The target was a predicted Fe-Mo cluster-binding protein of the NifX family from an unclassified Butyrivibrio, possibly a single domain of it.

Target sequence: MKYQVALASYSGENIDLHFGRCVKFLIAEITDNANWEYVDEIDTGLACNGGCDHENIEAVAEKISHCKYALSARIGPGAARILLSKGIKALEIENEIDQAIEKLMIYDRARSDRAVVENT

Starting antibody Fv, numbered sequentially along each chain: VH: QVQLQQSGPRLVRPSQTLSLTCAISGDSVSGDRLRWSWIRQSPSRGLEWLGRTWYLNKWSNDYAVSVKSRITVNPDTSRNQFTLQLNSVTPEDTALYYCARSILGRRLRSSYFDYWGQGTLVTVSS VL: QSALTQPASVSGSPGQSITISCTGTSSNIGAGNGVSWYQQHPDKAPKVLLYEVSKRPSGVSSRFSGSKSGNTASLTISGLQAEDQADYHCSSLENPFGPVFGGGTKLTVL

Backbone model:
Amino acid sequence: MKYQVALASYSGENIDLHFGRCVKFLIAEITDNANWEYVDEIDTGLACNGGCDHENIEAVAEKISHCKYALSARIGPGAARILLSKGIKALEIENEIDQAIEKLMIYDRARSDRAVVENT
Amino acid sequence: QVQLQQSGPRLVRPSQTLSLTCAISGDSVSGDRLRWSWIRQSPSRGLEWLGRTWYLNKWSNDYAVSVKSRITVNPDTSRNQFTLQLNSVTPEDTALYYCARSILGRRLRSSYFDYWGQGTLVTVSS
Amino acid sequence: QSALTQPASVSGSPGQSITISCTGTSSNIGAGNGVSWYQQHPDKAPKVLLYEVSKRPSGVSSRFSGSKSGNTASLTISGLQAEDQADYHCSSLENPFGPVFGGGTKLTVL
């Protein structure tokens, strides 16, 4: 089981950007909630340039729409809602990327377990 | 034994397009996690990365902000090469041009240029 | 106008150690560990010495070492040899646009 995650990272080592300030997302692929690899970089342009335009947020969301998650240090509730409408769960995690992905794997396992119980 | 062999004209007139080719042997231009860059060097500016093309599930390009409006880097899988096109050149584009390879790391963005072409001195002059 | 600042020249005698500095900003050297160093002999393409601040590719002498602190990276060459006479370039990743370079340092071995 594989899924991809967009990372708002300026350093390439930490999740350290506000979603709206990120112009290039780093893409990780997670396998079996146990392993991950850095697999892509996507130029999106700014979602927020002087203000958070819904069309710009939608454009960014479309470019990363293959991702199950987007990790950033901060994200506004309006932007998070737009991402969710494209199937992307936004999470605020301000950590080193390795630690952030470990936390995400725990979150994803718990979320998947709840989904299975609800459909049984 | 990856080798990068450059070709292209050495004199270009102002306002014209600078075009260079980098032929690859011992590797594939579409190789997984391989990035193919153009870098130039001048006495006044030192080394300057211009842009790249690379393949991972799809073709991607990245360009330096300073040349983004004028540059195109294209792969050619049938000839196993990649090209530089730099439009609307001026004498400030006079430089020694290199092509170079880098590799995208699996968990870290560990990237350095491990193979370089021989260099092509391009003069922009009337 | 290089994005990273290096001294224009340094010199040392055989057997000595020398250090070349590379100063950038919080957006490049200070942002992470994407720092590389290249050696360039006259009329040759650059050759990588170090990547990720201090890692050596296979075949690079352990006489070359690297470090960084804040916005400054350093290359140290120990046991200086005549063949070390060359230009040295630092490079840093600058997200999102790819690498930036220093202006280069000419090392003279006396």

All structures and binding outcomes here were computed, and none was measured.

## Trial 1: VL N33R

VL N33R appeared neutral for predicted binding. In CDR-L1, the asparagine had hydrogen-bonded to target loop residue E13. Arginine replaced that bond with a salt bridge and kept the packing and backbone hydrogen bond, suggesting that either polar partner suited E13. The starting design remained the parent.

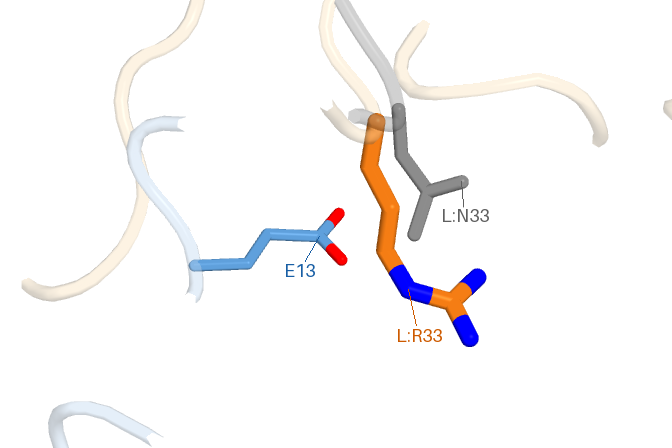
VL N33R beside target E13, with the old side chain gray, the new one orange and the target blue. Here and below, any dashes link polar atoms that lie close in one sampled model; the text goes by what most predictions agree on, which may be fewer bonds.

## Trial 2: VH R107Y

With VH R107Y, modelled binding was far worse. This CDR-H3 arginine had rested against target W36 and hydrogen-bonded to its backbone. The tyrosine variant could not be placed reliably, so loss of that anchor was only a possible explanation.

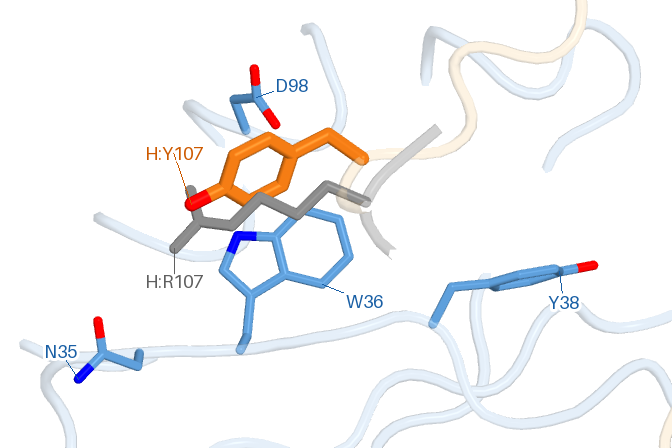
VH R107Y with target N35, W36, Y38 and D98.

## Trial 3: VH R107L

Against the parent, VH R107L lost on predicted affinity. Again no dependable pose emerged. A leucine side chain cannot donate a hydrogen bond to target W36, and the two replacements together suggested that the site favored arginine's reach and polar tip.

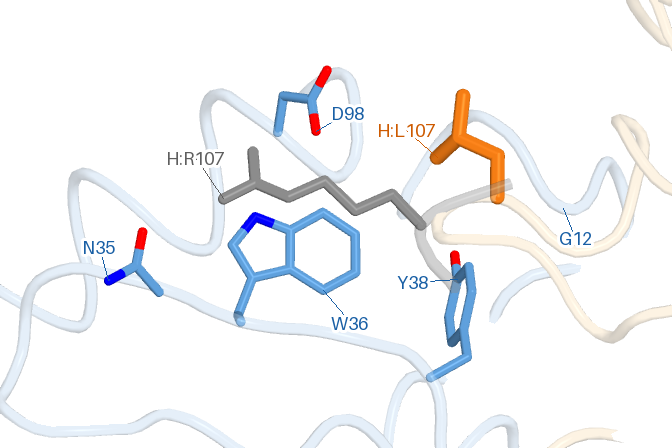
VH R107L with target G12, N35, W36, Y38 and D98.

## Trial 4: VL N33D

Predicted affinity was compromised by VL N33D. The variant's binding geometry was uncertain, but aspartate would have put a negative charge where asparagine had bonded to target E13. Repulsion would explain why this position accepted a neutral or positive residue more readily.

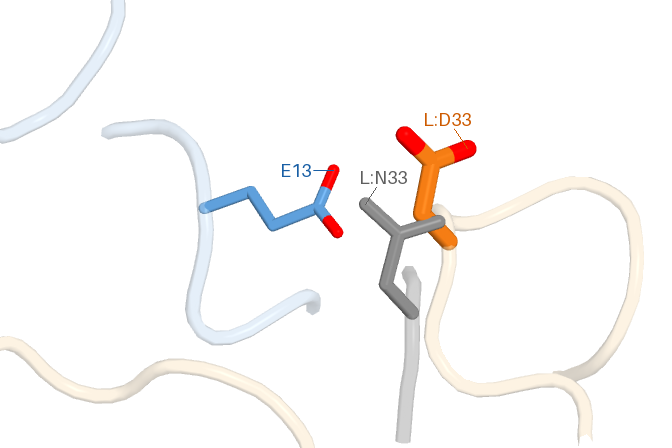
VL N33D with target E13.

## Trial 5: VH L56H

Carrying VH L56H, the binder was predicted to interact far more strongly than the parent. The CDR-H2 leucine had only packed against target V39. Histidine contacted both V39 and D40 and hydrogen-bonded to the V39 backbone, probably satisfying a polar group on this strand that leucine could not.

Target D40 also gained a salt bridge from VH R35, a hydrogen bond from VH W54 and packing from VH L104. Meanwhile, VH R35 and VH R52 lost their salt bridges to target E41, and VL S27 stopped packing against target Y10. This variant became the parent.

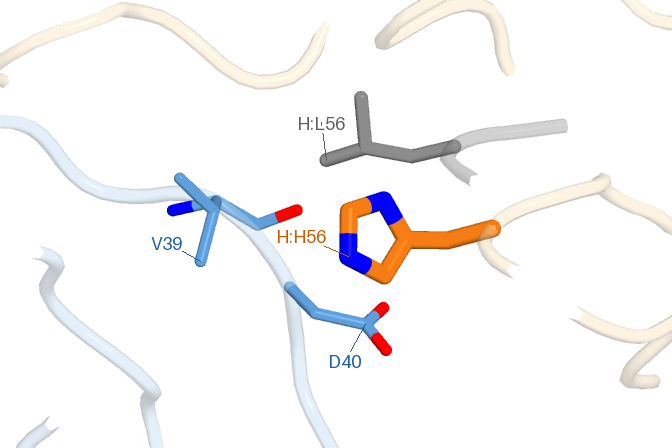
VH L56H with target V39 and D40.

## Trial 6: VH R109P

VH R109P appeared to weaken binding in the prediction. In CDR-H3, arginine had formed a salt bridge with target E41 and hydrogen bonds to the backbone of target S9 and Y10. Proline exchanged these for packing against target G12, L26 and Y38. The cost could have come from the lost polar contacts or from proline's constraint on the loop backbone.

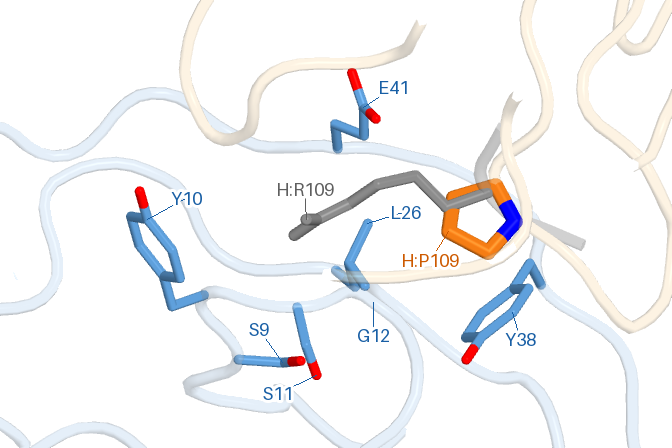
VH R109P with target S9 to G12, L26, Y38 and E41.

## Trial 7: VH S111Y

Under VH S111Y, computed binding was worse. Neither residue at this CDR-H3 position made a persistent target contact. However, VH R109 lost its hydrogen bonds to target S9 and Y10, and VL S27 lost its bond to target Y10, hinting that the bulky ring disturbed the surrounding loops.

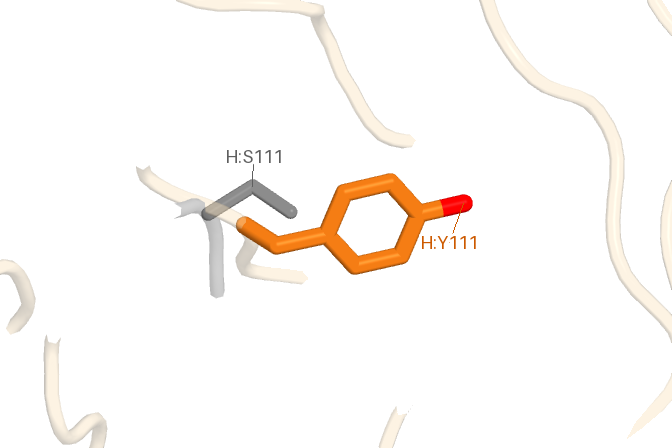
VH S111Y, with no target residue near enough to be drawn.

## Trial 8: VL N95Y

The VL N95Y variant beat the parent on predicted affinity. The CDR-L3 asparagine had engaged only target Y10. Tyrosine gave up a backbone hydrogen bond there but packed against target Y10, L17, V23 and K24 and hydrogen-bonded to the backbone of the last two. Its large ring and hydroxyl probably suited this mix of nonpolar surface and exposed backbone. The mutation joined VH L56H in the parent.

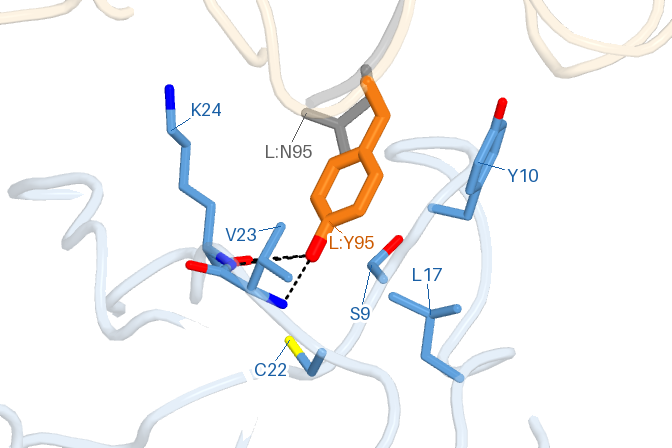
VL N95Y with target S9, Y10, L17, C22, V23 and K24.

## Trial 9: VH R109L

Expected affinity was essentially unaltered by VH R109L. Leucine lay against target L26 and lacked arginine's bonds to target S9, Y10 and E41, while VH R52 regained its salt bridge to E41. Those arginine contacts thus seemed replaceable, making backbone constraint the likelier problem with proline. The parent was retained.

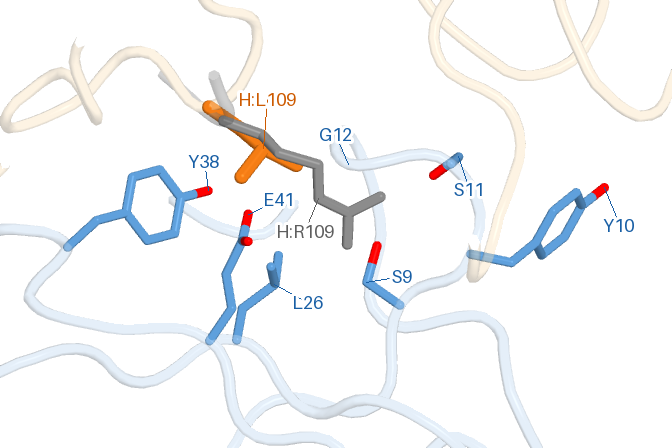
VH R109L with target S9 to G12, L26, Y38 and E41.

## Trial 10: VL G98L

With VL G98L, the modelled interaction was stronger than the parent's. The CDR-L3 glycine had made no lasting contact and leucine only grazed target K24, so direct contact explained little. Neighboring VL F97 now packed against target Y10, suggesting that leucine helped position the loop.

Elsewhere, VH R52 gained a salt bridge to target E41, although VH D62 also approached that like charge. VH R35 and VH L104 lost contacts with target D40, and VH R109 lost its bond to target S9. The mutation was carried forward.

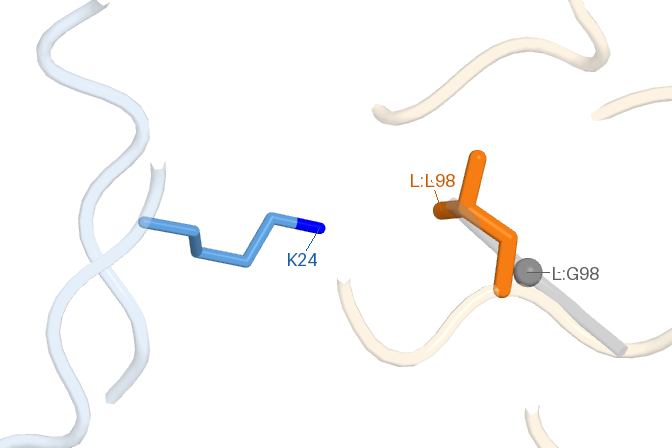
VL G98L with target K24.

## Trial 11: VH R109K

VH R109K appeared to leave predicted binding about the same, and the parent was kept. Lysine preserved both the packing against target L26 and the salt bridge to target E41, consistent with one long, positive side chain standing in for another.

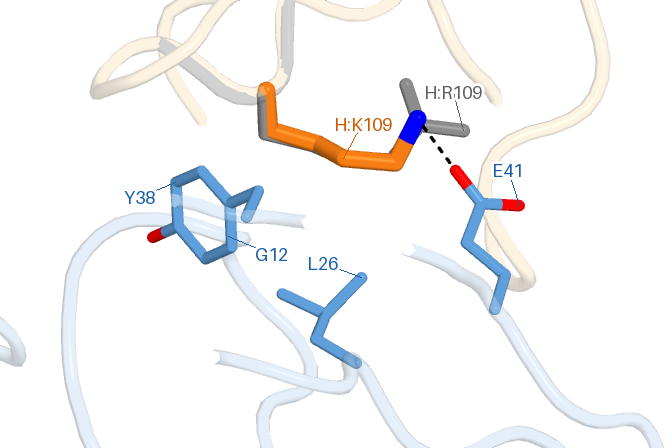
VH R109K with target G12, L26, Y38 and E41.

## Trial 12: VH R109I

Under VH R109I, computed binding was largely unaffected. Isoleucine lost the salt bridge to target E41 but sat against target L26 and Y38. As with leucine, nonpolar contact seemed an adequate substitute for charge. The mutation was not retained.

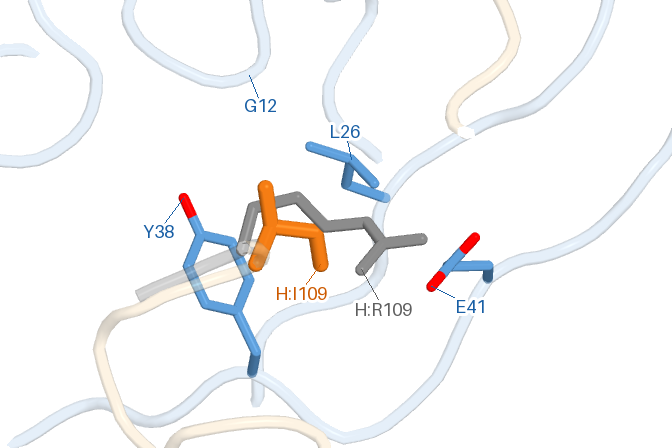
VH R109I with target G12, L26, Y38 and E41.

## Trial 13: VH R52W

The VH R52W variant fell behind the parent on predicted affinity. This CDR-H2 arginine had paired with target E41 while lying near the like-charged target K24. Tryptophan engaged neither consistently. A new salt bridge from VH R35 to target E41 and a hydrogen bond from VL N33 to target E13 apparently did not compensate. A bulky, neutral ring may have fitted this charged patch poorly.

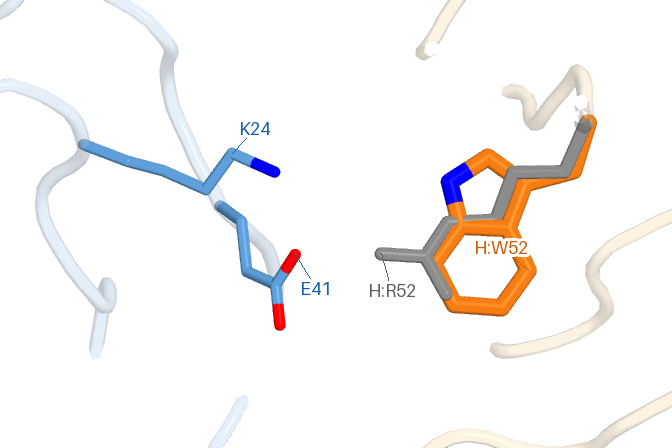
VH R52W with target K24 and E41.

## Trial 14: VH R106H

Predicted affinity was roughly unchanged by VH R106H. In CDR-H3, histidine replaced the salt bridge to target E37 with a hydrogen bond, keeping the packing there and the backbone-to-backbone bond with target Y38. A full positive charge therefore seemed unnecessary. The parent stayed as it was.

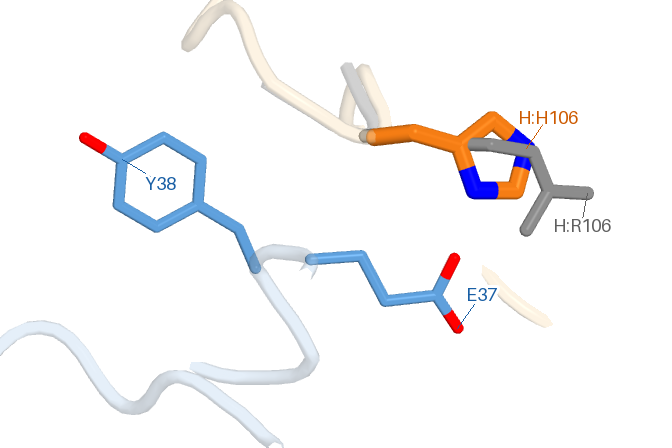
VH R106H with target E37 and Y38.

## Final design and target preferences

The best design carried VH L56H + VL N95Y + VL G98L. It was predicted to bind far better than the starting design, with a confidently modelled interface.

Final sequence: VH: QVQLQQSGPRLVRPSQTLSLTCAISGDSVSGDRLRWSWIRQSPSRGLEWLGRTWYHNKWSNDYAVSVKSRITVNPDTSRNQFTLQLNSVTPEDTALYYCARSILGRRLRSSYFDYWGQGTLVTVSS VL: QSALTQPASVSGSPGQSITISCTGTSSNIGAGNGVSWYQQHPDKAPKVLLYEVSKRPSGVSSRFSGSKSGNTASLTISGLQAEDQADYHCSSLEYPFLPVFGGGTKLTVL

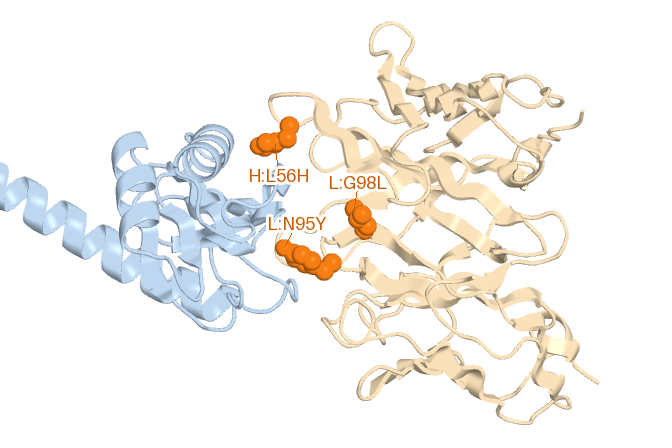
The final complex, with the target pale blue, the binder pale orange and the mutated side chains as orange spheres.

The predictions favored side chains that combined packing with hydrogen bonds to the target backbone. Along the target strand from W36 to E41, this meant arginine at VH 107 and histidine at VH 56. The strand's acidic residues were met by positive or hydrogen-bonding partners: VH R33 and either arginine or histidine at VH 106 for E37, VH W54 for D40, and VH R52 for E41. VH 109 accepted basic or branched aliphatic residues alike.

Around target Y10, L17, V23 and K24, the predictions favored tyrosine at VL 95, alongside VL P96 and VL F97, with leucine at VL 98 probably acting indirectly. Asparagine or arginine served at VL 33, opposite target E13. They disfavored aspartate at that position, tyrosine or leucine at VH 107, proline at VH 109, tryptophan at VH 52 and tyrosine at VH 111.